Scientist: The binder covers a largely nonpolar stretch of strands and loops, bordered by a helix bearing charged side chains. That surface belongs to the target, a nuclear transport factor 2 family protein from Actinokineospora.

The target sequence, possibly a single domain, is: MTEINTLIQRWATAEAAGDLPALQEITTPDFTAVGPVGFVLSRDQWLDRYRTGALRTDSITVDDLAVRDHGDTAVAIGRHTMTLAYQGNPTSGEFRVTHLLHRDGHRWRLAGQHLSQIRVPDRARAAQP

The starting minibinder is: NNGKSKAEVRAELQADMRVYFKGVFAEFKKKVSEEEAKERLERKAKILAIFAPDFYDVYEKIVAE

Co-folded model of the target and the binder:
Amino acid sequence: MTEINTLIQRWATAEAAGDLPALQEITTPDFTAVGPVGFVLSRDQWLDRYRTGALRTDSITVDDLAVRDHGDTAVAIGRHTMTLAYQGNPTSGEFRVTHLLHRDGHRWRLAGQHLSQIRVPDRARAAQP
Amino acid sequence: NNGKSKAEVRAELQADMRVYFKGVFAEFKKKVSEEEAKERLERKAKILAIFAPDFYDVYEKIVAE
């Protein structure tokens, strides 16, 4: 277990809890997030997602995590299974997520993330009744 | 962002999301019934809401028209 693996788990826990102080602590001031269709959120917009209360993330499970550590920067790529309830209706999604990380002396923080949706191929879907 | 309130920034984001979803909805309606196009749009909105909840709010406004 590396320090970076621990940070990604902290992010997943904080995200699922809507824990804004924790999310602020683990991200750089210039953190940006890129969504599955290319929309970009600034750090402030990314943090503000939880203020409405209409959408709640219930859990984020991270597997297949591959980390490339370059000293003061790193790249972490994982498969994220995300489960949420929107207005009481459960839904889930599966994403390949890249996190960009920066170490400022002693502390790793997330500098960015990019989500790409993982989908079942059309061939597999067409074979179903 | 300098000189814009949080509400103005959010409204601009939702306006861009609306343009995107209206295009997607129009493409679905070329292929399937309007009822099925709304169902497909909702499924897409639910997935994208994982990233940004505003996607679902925008979907609701579009189908209420």
């Amino acid at each position: 277990m590396t320090e970076i693996n621990t940070l990604i788990q902290r992010w997943a826990t904080a995200e699922a809890a809507g824990d804004l102080p924790a999310l602020q602590e683990i991200t750089t001031p210039d953190f940006t997030a890129v969504g599955p269709v290319g929309f970009v959120l600034s750090r402030d917009q990314w943090l503000d997602r939880y203020r409405t209360g209409a959408l709640r993330t219930d859990s984020i499970t991270v597997d297949d995590l591959a980390v490339r550590d370059h000293g003061d920067t790193a790249v972490a790529i994982g498969r994220h299974t995300m489960t949420l309830a929107y207005q009481g209706n459960p839904t889930s999604g599966e994403f390949r997520v890249t996190h960009l990380l920066h170490r400022d002396g002693h502390r790793w923080r997330l500098a960015g993330q990019h989500l790409s949706q993982i989908r079942v191929p059309d061939r597999a879907r067409a074979a179903q009744p | 962002n300098n000189g814009k309130s949080k509400a103005e920034v959010r409204a601009e984001l939702q306006a861009d999301m609306r343009v995107y979803f209206k295009g997607v909805f129009a493409e679905f309606k070329k292929k399937v019934s309007e009822e099925e196009a709304k169902e497909r749009l909702e499924r897409k909105a639910k997935i994208l809401a994982i990233f940004a909840p505003d996607f679902y709010d925008v979907y609701e406004k579009i189908v209420a028209e």

How do they fit together?

Colleague: All structures and binding outcomes here come from computation, and none is measured. The binder has three helices. The first lies over target Val37, Phe39 and Leu41. The second sets Phe51 against target Ala33 through Pro36, and Ile47 and Ile50 against target Phe95. The third reaches target Leu55 and Tyr86. Each trial makes swaps in the parent, meaning the best binder so far.

Scientist: The first trial puts proline in place of Asp16 and threonine in place of Phe51. Does this variant lose predicted affinity?

Colleague: Yes, predicted affinity is lost. Thr51 keeps a backbone hydrogen bond to target Arg49 but gives up the ring's broad packing. The binder shifts, and its first helix loses contact with target Leu41 and Gln45. Pro16 rests on target Phe39, though proline may distort a helix, so either swap could be responsible.

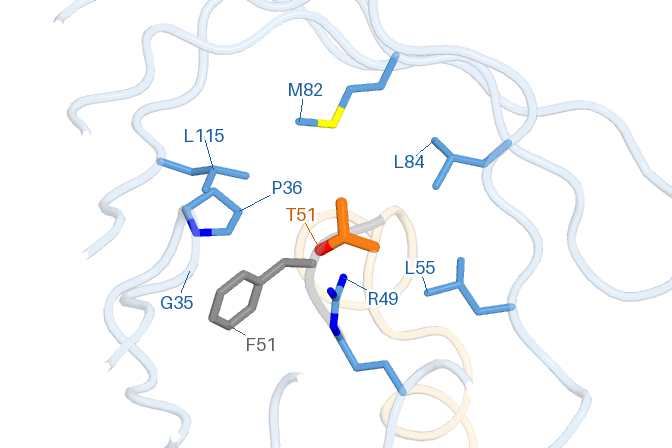
Threonine in place of Phe51 near target Gly35, Pro36 and Arg49, with the old side chain gray, the new one orange and target residues blue. Only one of the repeated predictions is pictured each time, with dashes for its possible hydrogen bonds; the text follows the consensus of the predictions, so the two can differ.

Scientist: Is it correct that leucine in place of Phe51, alone, is predicted to outperform the parent?

Colleague: No, it underperforms badly, and the prediction cannot place the binder reliably. Phe51 spans target Ala33 through Pro36, plus Phe39, Leu41 and Leu115. Leucine is also nonpolar, so a flat ring may matter more here than greasiness.

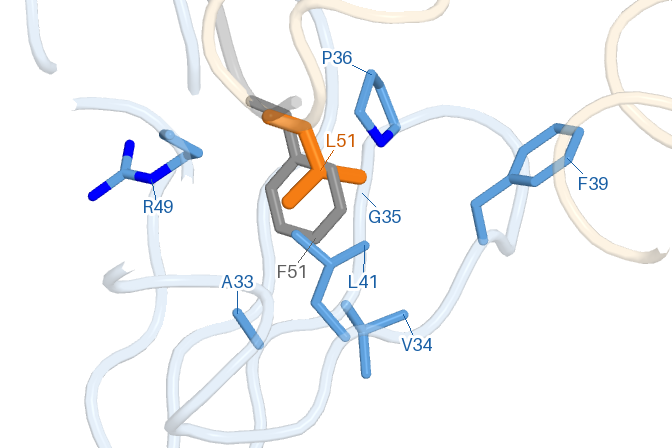
Leucine in place of Phe51, with target Ala33, Pro36, Phe39 and Leu41.

Scientist: Should tyrosine in place of Phe55 be considered a downgrade?

Colleague: Yes, a large predicted downgrade, with no dependable bound structure. Phe55, on the third helix, lies against target Phe39. Tyrosine adds only a hydroxyl, which might be crowded or lack a partner there, but no new contacts are available to confirm that.

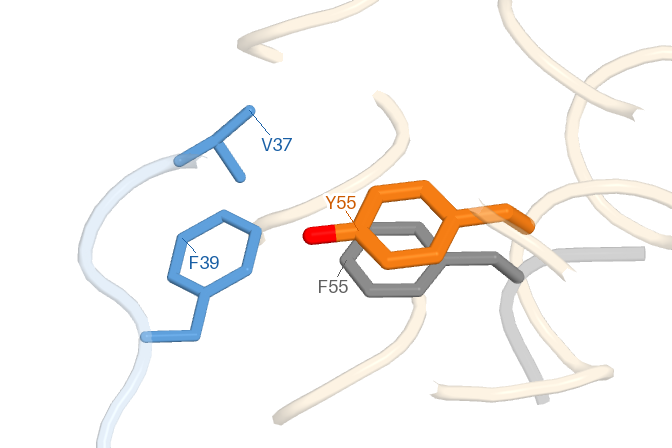
Tyrosine in place of Phe55, beside target Val37 and Phe39.

Scientist: With aspartate in place of both Leu48 and Glu60, is affinity lost?

Colleague: Yes, predicted affinity falls sharply, and the binder's position becomes uncertain. Leu48, on the second helix, covers target Pro36 and Val37, while Glu60 only grazes target Tyr86 and Gln87. A charge on that nonpolar loop seems the likelier problem, although neither swap is isolated.

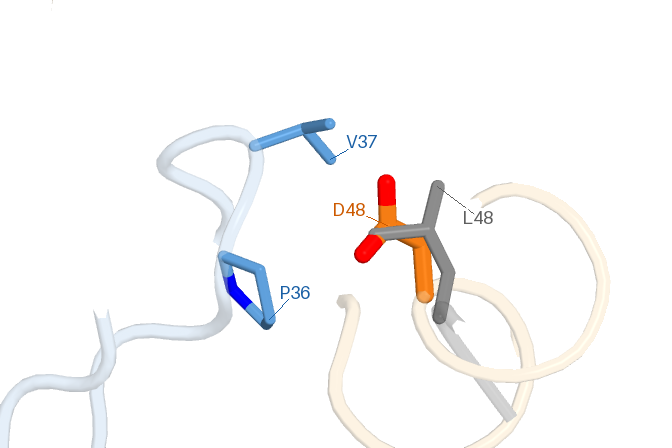
Aspartate in place of Leu48, beside target Pro36 and Val37.

Scientist: Does arginine in place of Ala52, with glutamate in place of Phe55, outperform the parent?

Colleague: No, it is predicted to do far worse, and no convincing complex emerges. Ala52 sits in a loop, just brushing target Leu41 and Arg49. Arginine could crowd that spot or repel Arg49, while glutamate removes the ring that meets target Phe39.

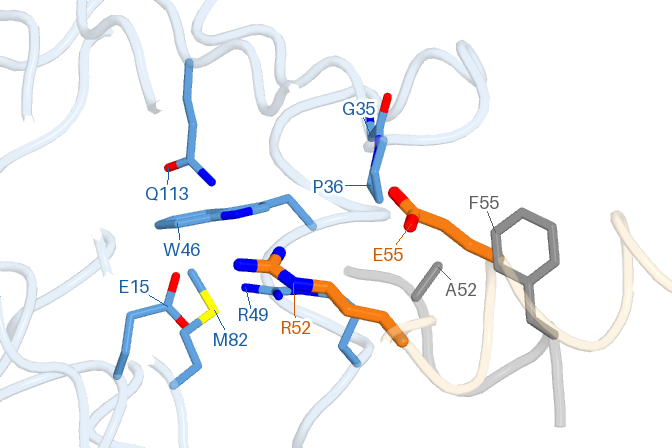
Arginine in place of Ala52 and glutamate in place of Phe55, with target Pro36, Trp46 and Arg49.

Scientist: Would glutamate in place of Arg10, plus isoleucine in place of Leu48, count as a downgrade?

Colleague: Yes, a steep one in the prediction, leaving the binding mode unresolved. Arg10 hardly reaches target Thr52. Isoleucine branches nearer the backbone than leucine and may fit target Pro36 and Val37 poorly, but the charge reversal could also contribute.

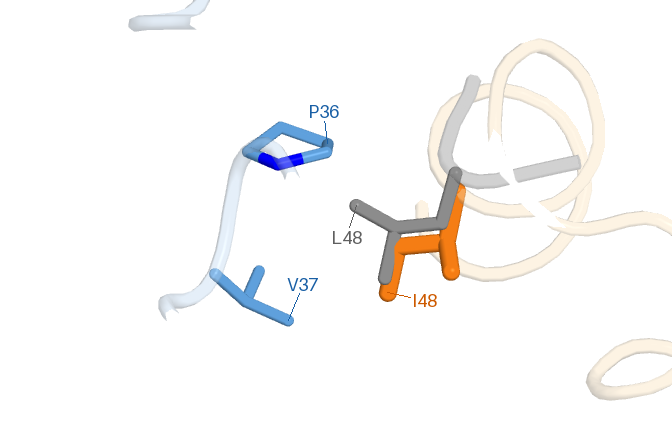
Isoleucine in place of Leu48, next to target Pro36 and Val37.

Scientist: Does serine in place of Tyr56 cost affinity?

Colleague: Yes, the expected loss is large, and the binder finds no clear placement. Tyr56 leans from the third helix onto target Tyr86. Serine keeps a hydroxyl but lacks the ring, suggesting that aromatic packing secures this edge.

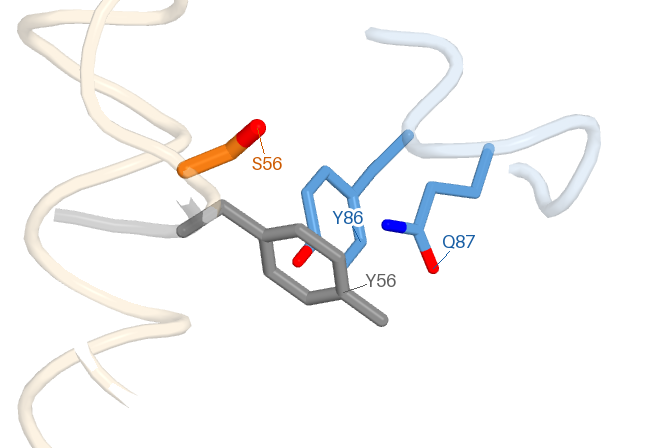
Serine in place of Tyr56, with target Tyr86 and Gln87.

Scientist: Is it fair to say that leucine in place of Phe51, now with histidine in place of Glu60, beats the parent?

Colleague: No, it is predicted to fall far short, again without a trustworthy pose. Leucine alone already does that, and changing a residue at the fringe of target Tyr86 does not compensate.

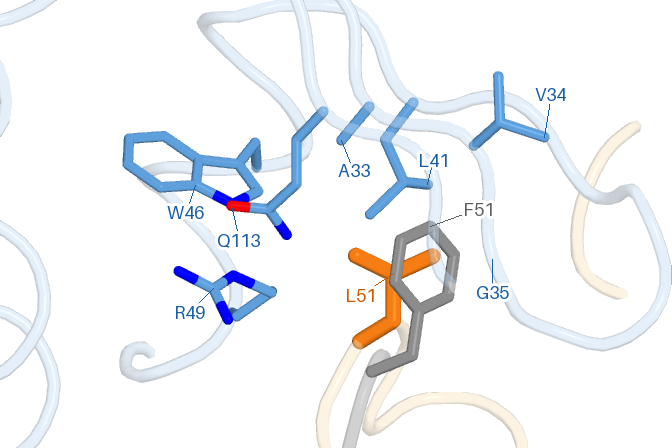
Leucine in place of Phe51, with target Ala33, Gly35, Leu41 and Trp46.

Scientist: Is methionine in place of Ile50 a downgrade?

Colleague: No, it is a predicted upgrade and becomes the parent. Ile50 touches target Met82, Leu84 and Phe95. Met50 keeps those and extends to target Thr91, Ser92 and Gly93, while binder Leu13 gains contact with target Phe39. The longer, flexible side chain probably follows these strands more closely.

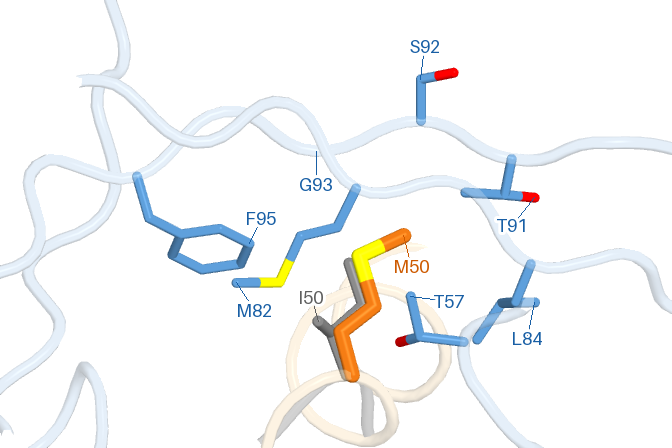
Methionine in place of Ile50, among target Met82, Leu84, Thr91, Gly93 and Phe95.

Scientist: On that parent, do lysine in place of Arg10 and methionine in place of Ile47 lower affinity?

Colleague: Yes, modelled affinity drops. Arg10 sits near the like charge of target Arg51, whereas Lys10 skims target Asp48. Met47 retains target Phe95 and Gln117 and adds Pro36. Both changes look harmless, so the contacts don't explain the loss.

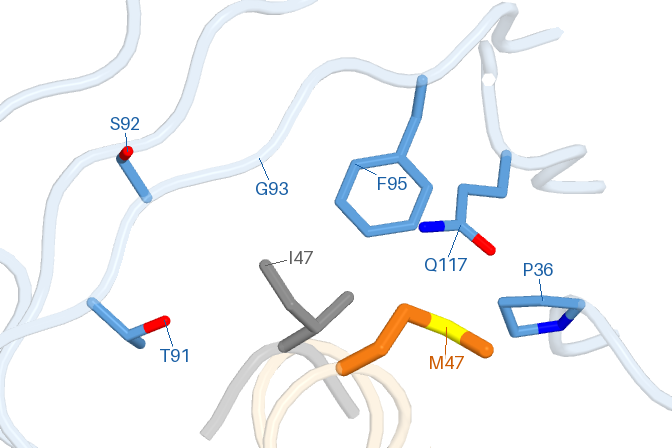
Methionine in place of Ile47, with target Pro36, Phe95 and Gln117.

Scientist: Does arginine in place of Lys46, together with tryptophan in place of Phe55, outperform the parent?

Colleague: No, it underperforms in the prediction. Lys46 lies against target Tyr86 and Thr91; Arg46 leaves Tyr86 and hydrogen-bonds to Thr91 and the backbone of target Asn89. Trp55 reaches target Val37 as well as Phe39, but binder Phe51 loses Phe39. The bigger ring may disturb its neighbour, though either swap could be at fault.

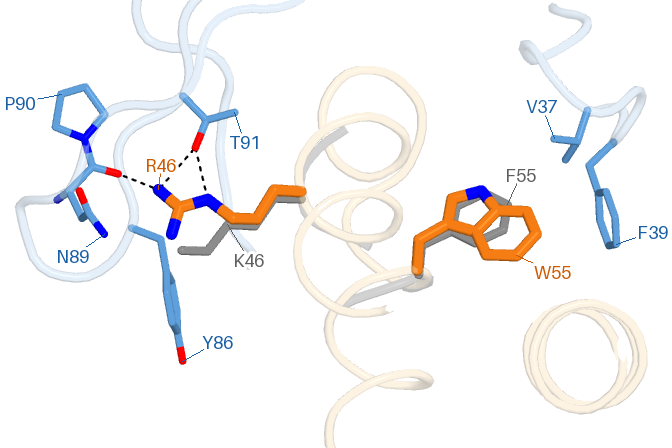
Arginine in place of Lys46 and tryptophan in place of Phe55, with target Val37, Phe39, Asn89 and Thr91.

Scientist: Should histidine in place of Phe51, with glutamate in place of Asp57, be considered a downgrade?

Colleague: No, it is a computed upgrade, and both swaps join Met50 in the parent. His51 keeps most of the old packing, though not target Leu115, and adds hydrogen bonds to the backbone of target Ala33 and Gly35. Glu57 preserves the salt bridge that Asp57 makes to target Arg51. Binder Leu13 and Ile47 lose target Phe39 and Gln117, respectively. A flat ring that also satisfies backbone polar groups plausibly helps, but the credit cannot be separated.

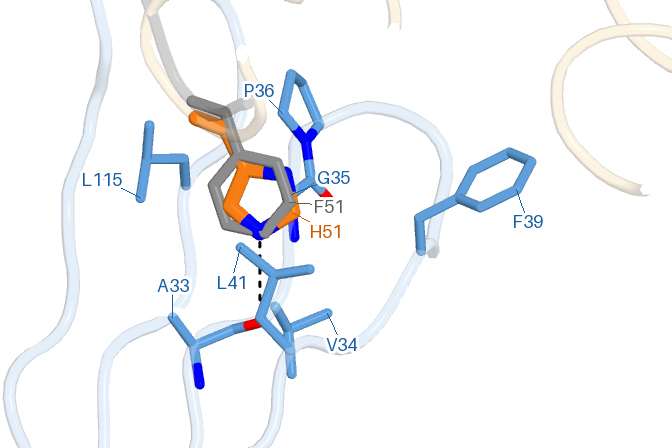
Histidine in place of Phe51, with target Ala33, Gly35, Phe39 and Leu115.

Scientist: Is affinity lost with phenylalanine in place of Leu48 and glutamate in place of Asp54?

Colleague: Yes, the predicted loss is severe, with no reliable arrangement of the pair. Phenylalanine may be too bulky where leucine meets target Pro36 and Val37. The longer acid might also upset the salt bridge from Asp54 to target Arg51.

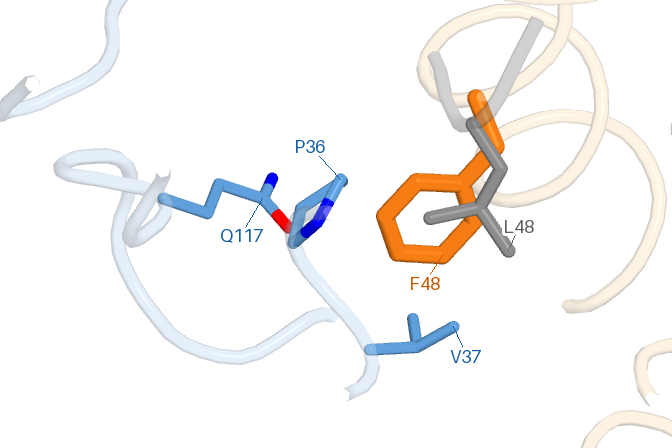
Phenylalanine in place of Leu48, with target Pro36, Val37 and Gln117.

Scientist: Does proline in place of Asn1, with alanine in place of Lys6, do better than the parent?

Colleague: No, it is predicted to do worse. Neither residue at position 1 holds a contact, and Ala6 gives up lysine's faint touch on target Asp48, while binder Phe55 gains target Val37. Weaker charge attraction is possible, but the contacts explain little.

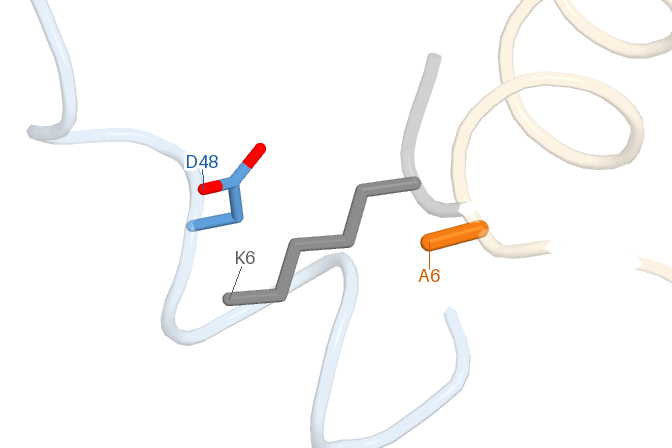
Alanine in place of Lys6, with target Asp48.

Scientist: Are threonine in place of Asp54 and phenylalanine in place of Tyr56 a step down?

Colleague: Yes, a big predicted step down. Thr54 loses the salt bridge to target Arg51, whereas Phe56 keeps tyrosine's packing against target Leu55 and Tyr86. That points toward the missing charge, without excluding a role for the hydroxyl.

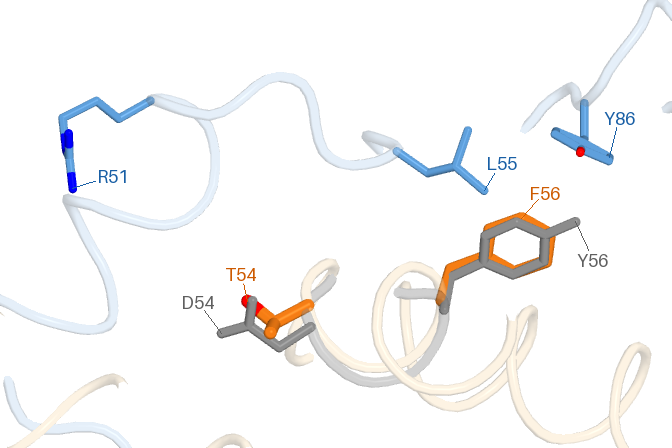
Threonine in place of Asp54 and phenylalanine in place of Tyr56, with target Arg51, Leu55 and Tyr86.

Scientist: Does the variant with arginine in place of Tyr20 lose affinity?

Colleague: Yes, computed affinity falls a long way, and the docking becomes doubtful. Tyr20, on the first helix, covers target Val37 and Phe39. A flexible, charged side chain is probably a poor substitute on that nonpolar patch.

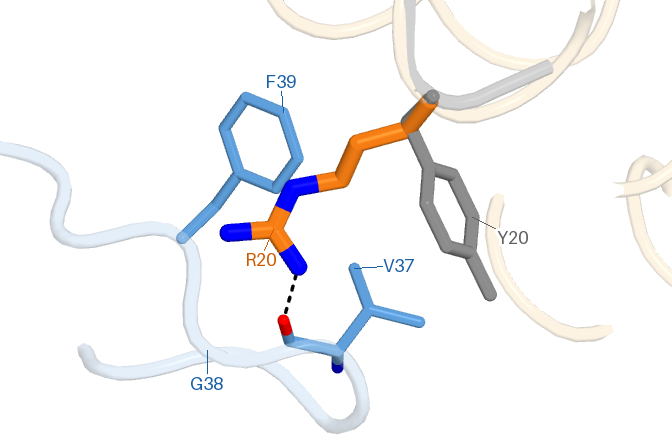
Arginine in place of Tyr20, with target Val37, Gly38 and Phe39.

Scientist: Is it correct that glutamine in place of Pro53, with methionine in place of Glu60, outperforms the parent?

Colleague: No, it is predicted to underperform greatly. Pro53 starts the third helix against target Arg49 and Leu55. Gln53 hydrogen-bonds to the backbone of Leu55 but leaves Arg49, and Met60 drops a marginal contact with target Tyr86. The binder shifts, separating Lys46 from Tyr86 and costing His51 its hydrogen bond to target Ala33 and its contact with target Phe39. Proline's rigidity may hold the alignment, though that swap is not isolated.

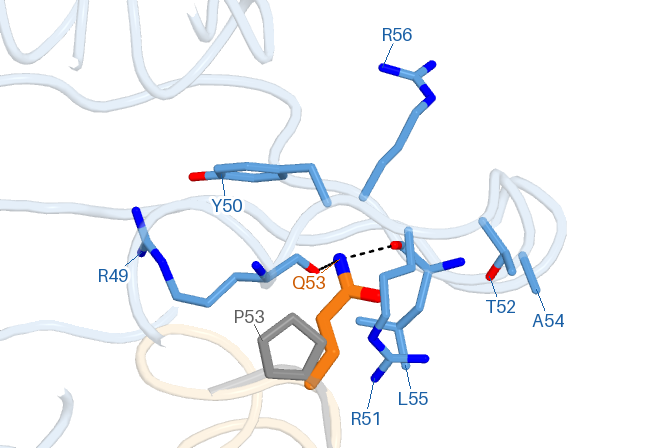
Glutamine in place of Pro53, with target Arg49, Arg51 and Leu55.

Scientist: Which design comes out best overall?

Colleague: The one with methionine in place of Ile50, histidine in place of Phe51 and glutamate in place of Asp57. It is predicted to bind far better than the start, with a confidently modelled interface.

Its sequence is: NNGKSKAEVRAELQADMRVYFKGVFAEFKKKVSEEEAKERLERKAKILAMHAPDFYEVYEKIVAE

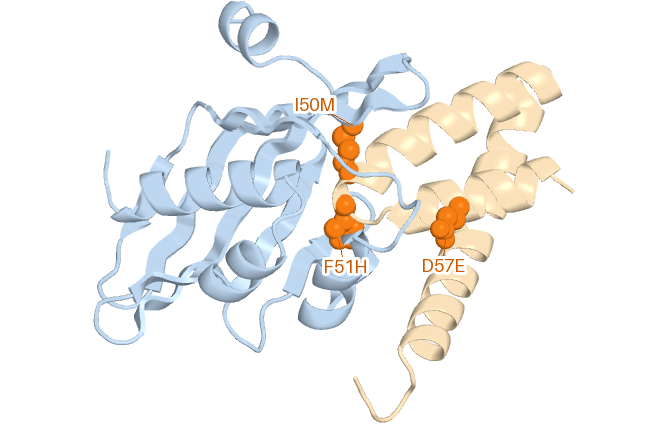
The whole final complex, with the target pale blue, the binder pale orange and side chains that differ from the start as orange spheres.

Scientist: What does this target want from a binder?

Colleague: The predictions favor a flat ring at binder position 51, with histidine offering hydrogen bonds to the backbone of target Ala33 and Gly35. They favor a long, flexible nonpolar residue at 50, reaching across target Met82, Leu84 and Phe95. Around that centre they favor keeping Leu48 on target Pro36 and Val37, Tyr20 and Phe55 on target Phe39, and Tyr56 on target Tyr86. Paired swaps suggest, less firmly, keeping Pro53 and having acids at 54 and 57 facing target Arg51.

They disfavor removing those rings, putting charges on the nonpolar patch, or assuming that a similar side chain will fit at 48 or 55. Extra contacts alone are no guarantee, since variants that add them at 46, 47 and 55 are still predicted to bind less well.